Fitting a nanobody to an Rv3235 family protein

A phenylalanine sits amid the β-strands of this site, with a histidine and several arginines on neighbouring strands and a helix to one side. The target is an Rv3235 family protein from Nocardiaceae, possibly a single domain of it, and the binder is a nanobody. All structures and binding effects here come from a predictive model, and none from an experiment.

Target sequence: MTPGERQASDDAQRGAEHALRLILEVLDRRRATARLGGLFTPTVVESLKTLVNSQPPGQSLGTASLRRVHVSRCAKNSAEVFGTYARGPRIFAVAARLEYRKTARHSGWTVTSVRIR

Starting nanobody: QVQLQESGGGLVQPGGSLRLSCAASGSISSDAPLGWYRQPPGKQREWVATIAEADITFYADSVKGRFAISRDNAKNTVYLQMNDLKPEDTAVYYCNAYQNRRDSWGQGTQVTVSS

Numbering runs sequentially along each chain, without an antibody scheme. Every mutation is in the binder, and each design is built from and compared with the reference, the best design so far, which is initially the starting nanobody.

Q: Design 1 makes Thr57Ser and Phe58Thr in CDR2. What happens?

A: The pair is predicted to destabilize the complex greatly, leaving no reliable pose. In the reference, Thr57 hydrogen-bonds through its backbone to target Arg117, and Phe58 covers target Phe82, Ala93, Val94, Ala95, Arg115 and Arg117. Threonine probably cannot fill that space, though neither mutation is isolated.

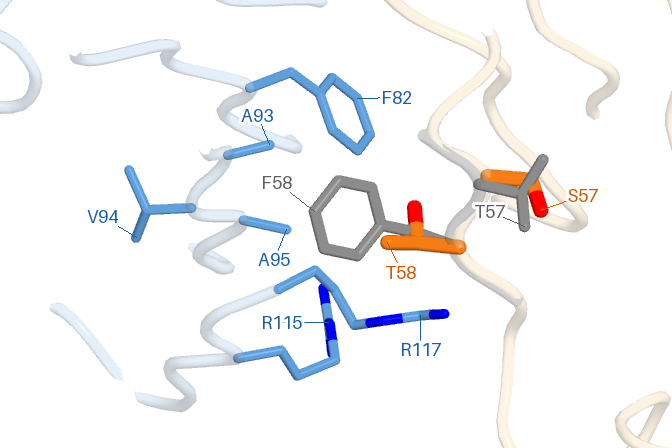
Phe58Thr and Thr57Ser laid onto the reference pose near target Phe82, Arg115 and Arg117, with old side chains gray, new ones orange and target residues blue. In every panel, a dashed line is a polar contact in that particular model; the description keeps to bonds found in a majority of the models.

Q: How does design 2 fare with Arg101Glu in CDR3?

A: The modelled interaction gets much weaker. Arg101 lies against Gln13 and forms a salt bridge with Glu17, both on the target helix. The variant has no dependable pose, plausibly because it loses that bridge and sets acid against acid.

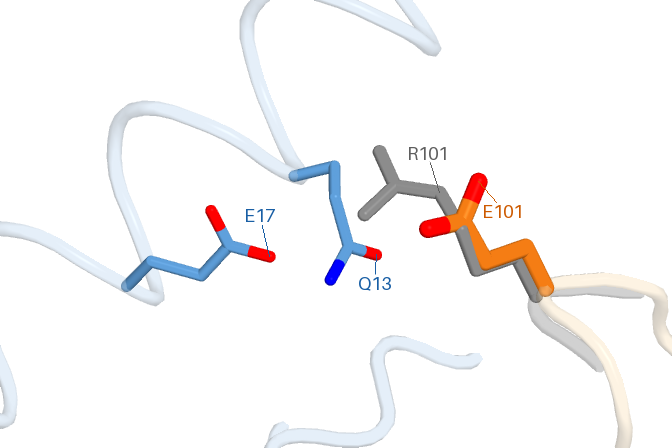
Arg101Glu laid onto the reference pose beside target Gln13 and Glu17.

Q: What follows from Phe58Tyr and Arg101Thr in design 3?

A: The predicted effect is strongly negative, and the binder cannot be placed with confidence. Tyrosine adds a hydroxyl to the ring over the target strands, while threonine removes the charge facing target Glu17. Either or both could be responsible.

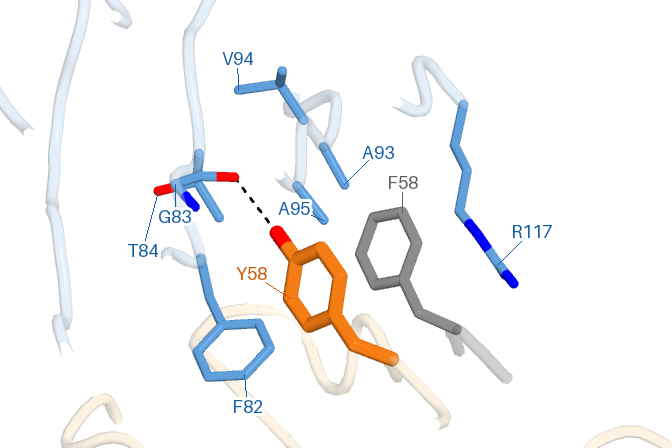
Phe58Tyr with target Phe82, Thr84, Ala93, Val94, Ala95 and Arg117.

Q: Design 4 puts Asp31Pro into CDR1. What is the result?

A: This is predicted to destabilize the complex severely, with no trustworthy pose. Asp31 rests against target Arg68 and pairs with its charge. Proline cannot make that salt bridge and also restricts the backbone, so both losses may contribute.

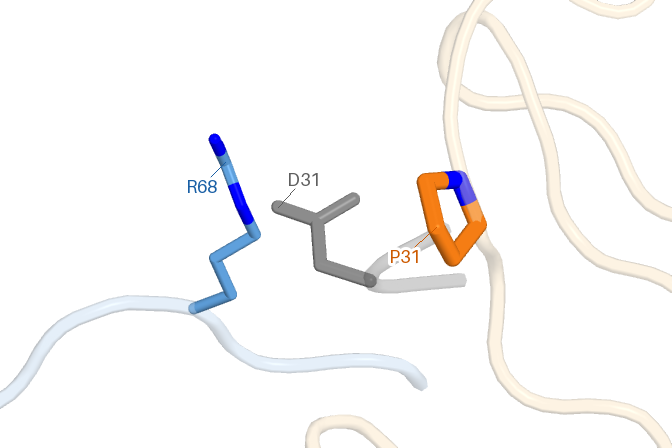
Asp31Pro laid onto the reference pose next to target Arg68.

Q: What do Phe58Thr and Arg101Ser do in design 5?

A: The modelled interaction becomes far weaker, and its geometry is uncertain. Small polar side chains replace both the ring beside target Phe82 and the arginine that reaches target Glu17. The cost cannot be divided between them.

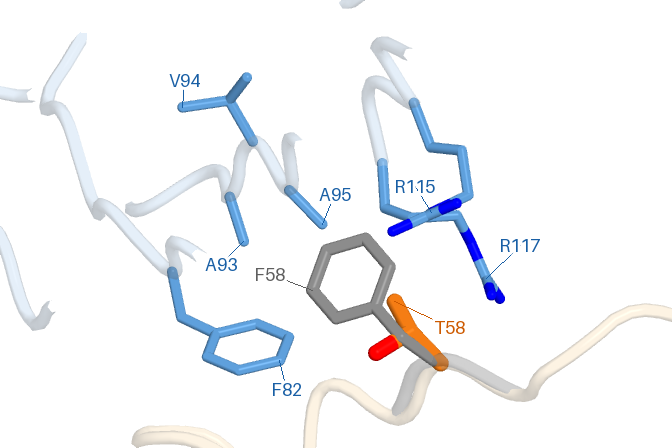
Phe58Thr laid onto the reference pose among target Phe82, Ala93, Ala95, Arg115 and Arg117.

Q: Design 6 combines Asp31Glu in CDR1 with Asp103Asn in CDR3. What happens?

A: Together they are predicted to stabilize the complex greatly, and this becomes the reference. Glu31 keeps the salt bridge to target Arg68 and, presumably through its extra length, reaches Arg67 too. Asn103 retains the hydrogen bond to target Ser72 but trades the backbone of Arg73 for that of Val71. In the binder framework, Tyr37 gains contact with target Glu80, Arg45 meets target Cys74, and Asp61 pairs with target Arg115. The credit belongs to the two mutations jointly.

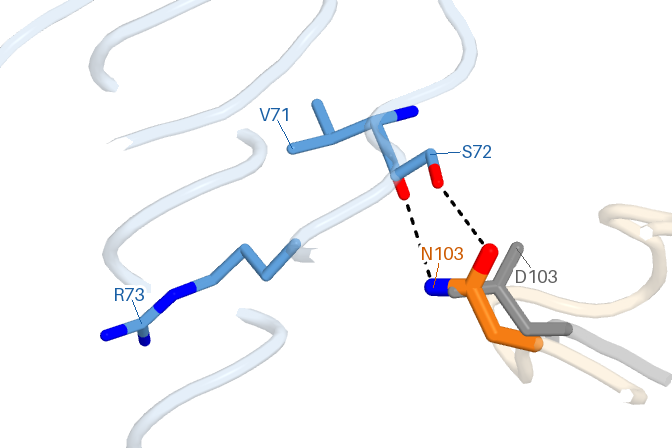
Asp103Asn beside target Val71, Ser72 and Arg73.

Q: How does design 7 respond to Arg101Gly?

A: The predicted effect is large and negative. In this reference, Arg101 touches target Gln13 and takes target Asp10 as its salt-bridge partner, whereas glycine only grazes target Ser9. Binder Glu31 also loses target Arg67. Every replacement at 101 so far accompanies a steep fall, suggesting that the acidic helix favors a long, positive side chain.

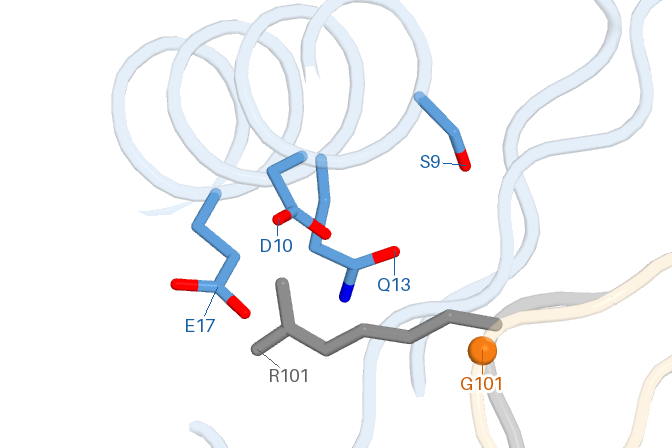
Arg101Gly with target Ser9, Asp10, Gln13 and Glu17.

Q: What does Tyr59Asn in CDR2 do for design 8?

A: Predicted binding is essentially unchanged, so the reference stays. Tyr59 hardly reaches target Arg115, while Asn59 hydrogen-bonds to it through the backbone, which needs no particular side chain. Binder Tyr37 and Trp105 lose contact with target Glu80 and Cys74, respectively.

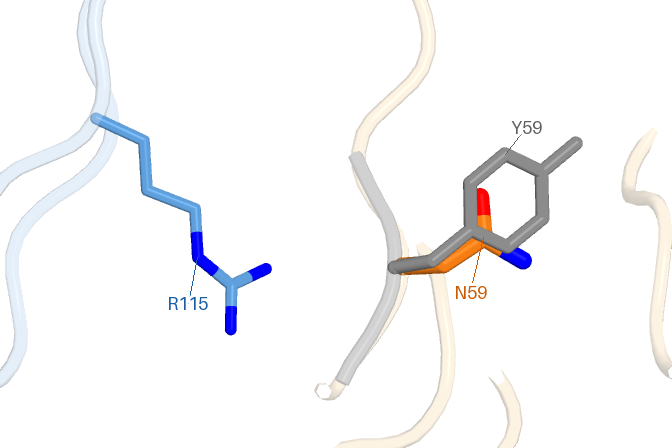
Tyr59Asn next to target Arg115.

Q: Design 9 carries Ile56Val in CDR2 and Asn103Gln. What is the result?

A: The predicted effect is about neutral. The shorter valine keeps target Ala93 and Arg117 but lets go of Ile91 and Phe92. Gln103 still hydrogen-bonds to target Ser72, switching its backbone partner from Val71 to Arg73. Both positions seem tolerant, although opposing effects could cancel.

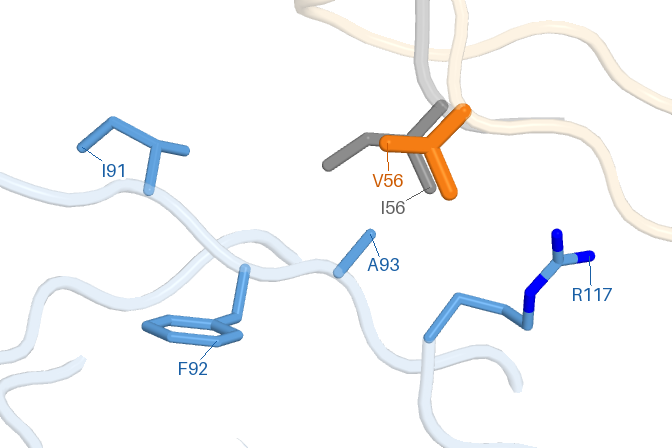
Ile56Val with target Ile91, Phe92, Ala93 and Arg117.

Q: What comes of Thr50Val in CDR2, in design 10?

A: The modelled interaction holds roughly steady. Threonine and valine have similar shapes and both lean on target Phe82, so the hydroxyl appears dispensable. Nearby contacts shift without net benefit: binder Glu53 settles against target Thr84, while binder Phe58 leaves target Phe82.

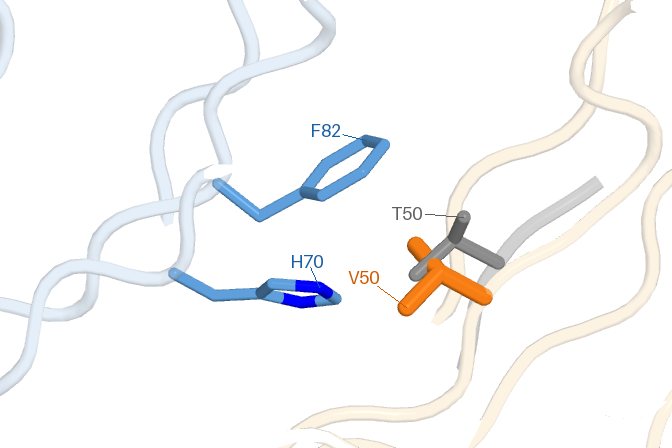
Thr50Val beside target His70 and Phe82.

Q: How does design 11 fare with Tyr98His in CDR3?

A: The modelled interaction gets stronger, making this the new reference. Tyr98 hydrogen-bonds to target Gln13 and lies along His70 and Val71. His98 gives up the helix contact and instead hydrogen-bonds to target His70 and the Val71 backbone. A shorter polar side chain seems to suit this strand, despite losses elsewhere such as the bond from binder Glu53 to target Thr84.

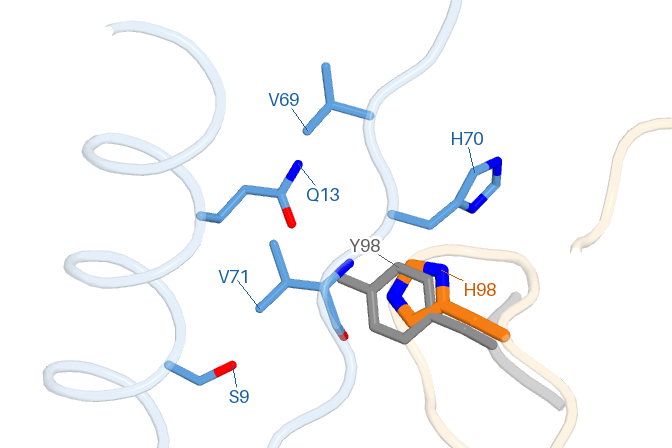
Tyr98His with target Gln13, Val69, His70 and Val71.

Q: Design 12 introduces Ile56Pro. What happens?

A: It is predicted to destabilize the complex sharply. Proline keeps target Ala93 and Arg117 and loses Phe92, much as valine does in design 9, so those contacts do not explain the fall. Its rigid backbone and missing amide hydrogen may fit poorly in this part of CDR2.

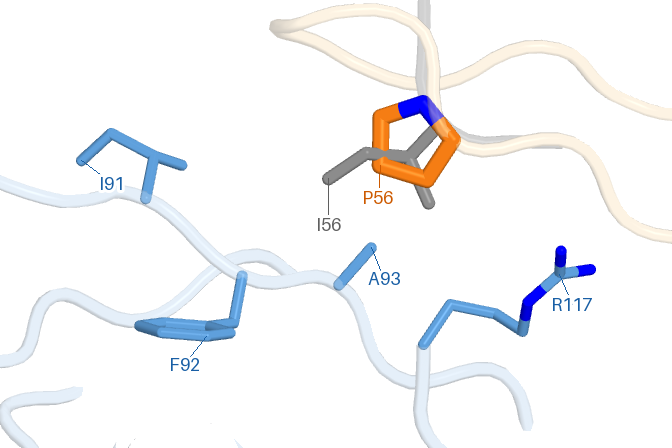
Ile56Pro with target Ile91, Phe92, Ala93 and Arg117.

Q: What does Ala52Leu in CDR2 do for design 13?

A: There is no clear change in predicted binding, and the mutation is not kept. Ala52 has no lasting target contact, whereas leucine reaches target Phe82. Binder Pro33 loses its own contact with that ring, so one nonpolar contact may simply replace another.

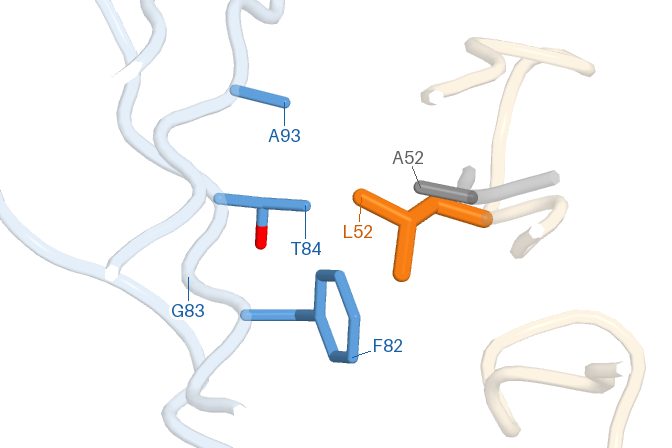
Ala52Leu near target Phe82, Gly83, Thr84 and Ala93.

Q: Design 14 joins Pro33Ala in CDR1 to Ala52Leu. What is the result?

A: The predicted effect is positive, and both mutations enter the reference. Pro33 touches target His70 and Phe82, while Ala33 keeps only His70. Leu52 now lies against both target Phe82 and Thr84. Binder Glu31 gains a backbone hydrogen bond to target His70, though binder Asn103 releases target Ser72. Since leucine alone is neutral, Pro33Ala makes the difference here, perhaps by making room or relaxing CDR1. Whether it helps without leucine is untested.

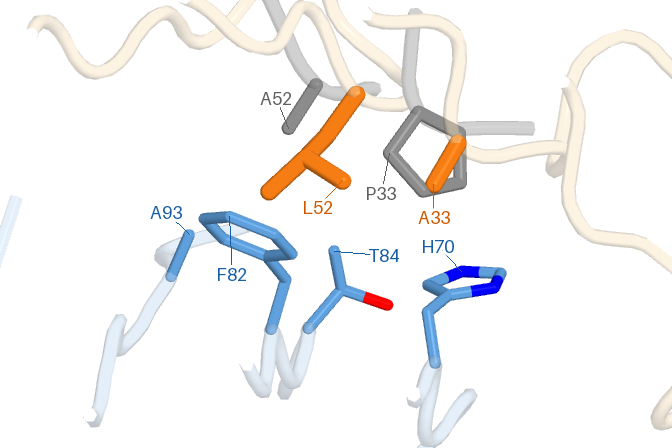
Pro33Ala and Ala52Leu around target His70, Phe82, Thr84 and Ala93.

Q: What follows from Leu52Ile and Phe58Tyr in design 15?

A: The modelled interaction gets weaker. Isoleucine, which branches nearer the backbone, only brushes target Phe82 and Thr84, where leucine sits snugly. Tyr58 keeps most of the ring's contacts and adds hydrogen bonds to the backbone of target Ala93 and Val94. Looser packing at 52 is a plausible cause, but the tyrosine may contribute.

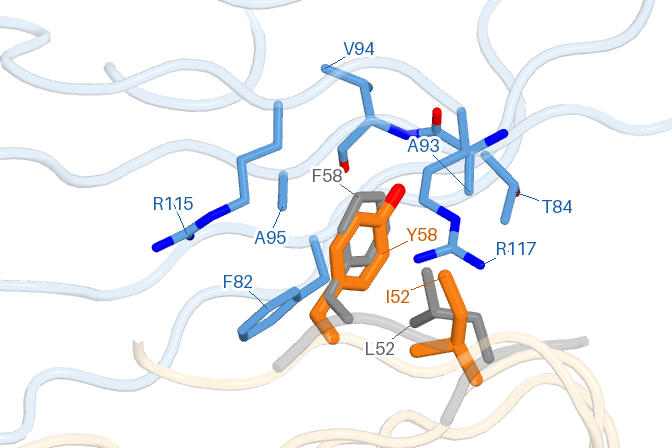
Phe58Tyr and Leu52Ile with target Phe82, Thr84, Ala93, Val94 and Arg115.

Q: How does design 16 fare with Ala33Pro and Ile56Val?

A: The pair is predicted to destabilize the complex. Proline still touches target His70, but binder Glu31 loses its backbone bond to that histidine and binder Leu52 loses target Thr84. Valine again drops target Ile91 and Phe92. Undoing these gains of design 14 points toward the proline, without clearing the valine.

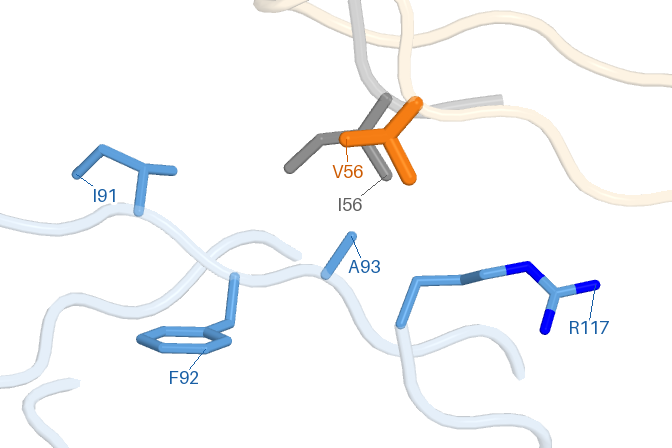
Ile56Val beside target Ile91, Phe92, Ala93 and Arg117.

Q: Design 17 makes Phe58Asp and His98Ser. What happens?

A: The modelled interaction stays about as strong, and the reference stands. Asp58 gives up target Ala93, Val94 and Ala95 but forms salt bridges with Arg115 and Arg117. Ser98 preserves the hydrogen bonds to target His70 while losing contact with Val71. Charge pairing at 58 may make up for lost nonpolar contact, so a ring is apparently not the only option.

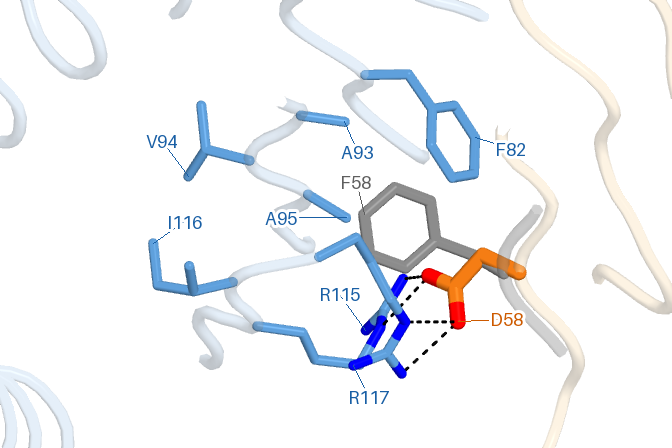
Phe58Asp among target Phe82, Ala93, Ala95, Arg115 and Arg117.

Q: What do Ile56Ala and Tyr59Asn do in design 18?

A: The predicted effect is negligible. Ile56 spans target Ile91, Phe92, Ala93 and Arg117, while alanine scarcely meets Ala93. Position 59 keeps its backbone bond to target Arg115. Bulk at 56 therefore seems to matter little, which supports a backbone explanation for the proline result in design 12.

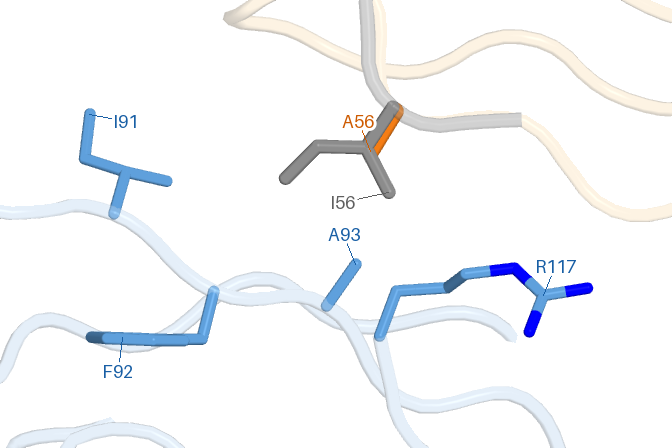
Ile56Ala with target Ile91, Phe92, Ala93 and Arg117.

Q: Design 19 pairs Ala33Thr with Phe58Tyr. What is the result?

A: The predicted effect is strongly negative. Thr33 adds a hydrogen bond to target His70 and contact with Phe82. Tyr58 keeps the ring's contacts and bonds to the backbone of target Ala93, Val94 and Arg115. Binder Glu31 loses its backbone bond to target His70, but the contacts hardly explain so large a fall. Crowding at 33 or the cost of burying hydroxyls might.

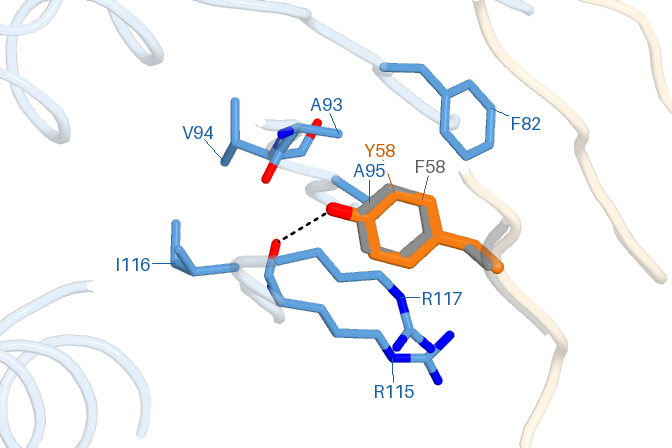
Phe58Tyr among target Phe82, Ala93, Val94, Ala95, Arg115 and Arg117.

The best overall is design 14, which carries Asp31Glu, Pro33Ala, Ala52Leu, Tyr98His and Asp103Asn. Its modelled interface is confident, and its predicted interaction is far stronger than that of the starting nanobody.

Final nanobody: QVQLQESGGGLVQPGGSLRLSCAASGSISSEAALGWYRQPPGKQREWVATILEADITFYADSVKGRFAISRDNAKNTVYLQMNDLKPEDTAVYYCNAHQNRRNSWGQGTQVTVSS

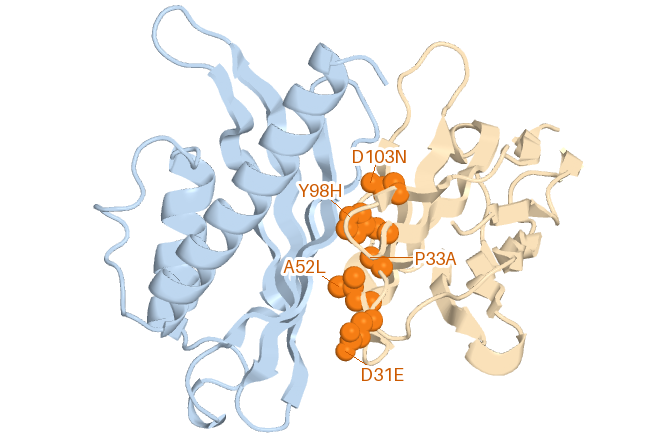
The whole final complex, with the target pale blue, the binder pale orange and side chains that differ from the start as orange spheres.

The predictions favor a binder that covers target Phe82 and matches the charges around it. Binder position 31 suits an acid, with glutamate reaching target Arg67 and Arg68, and position 101 suits arginine facing the acidic helix. Near target His70 and Val71, they favor histidine over tyrosine at binder 98 and a neutral amide at 103, though the latter's gain comes jointly with Glu31. Over target Phe82, they favor a small alanine at binder 33 together with leucine at 52. Phenylalanine at binder 58 covers the neighbouring strands, and aspartate, tested only alongside Ser98, does comparably while pairing with target Arg115 and Arg117. Binder positions 50, 56 and 59 allow some latitude.

The predictions argue against removing the positive charge at binder 101 and against proline at 31 or 56. Threonine or tyrosine at 58, isoleucine at 52 and threonine at 33 also appear only in designs predicted to be weaker, although always with another mutation. On this target, extra hydrogen bonds alone do not ensure a stronger modelled interaction.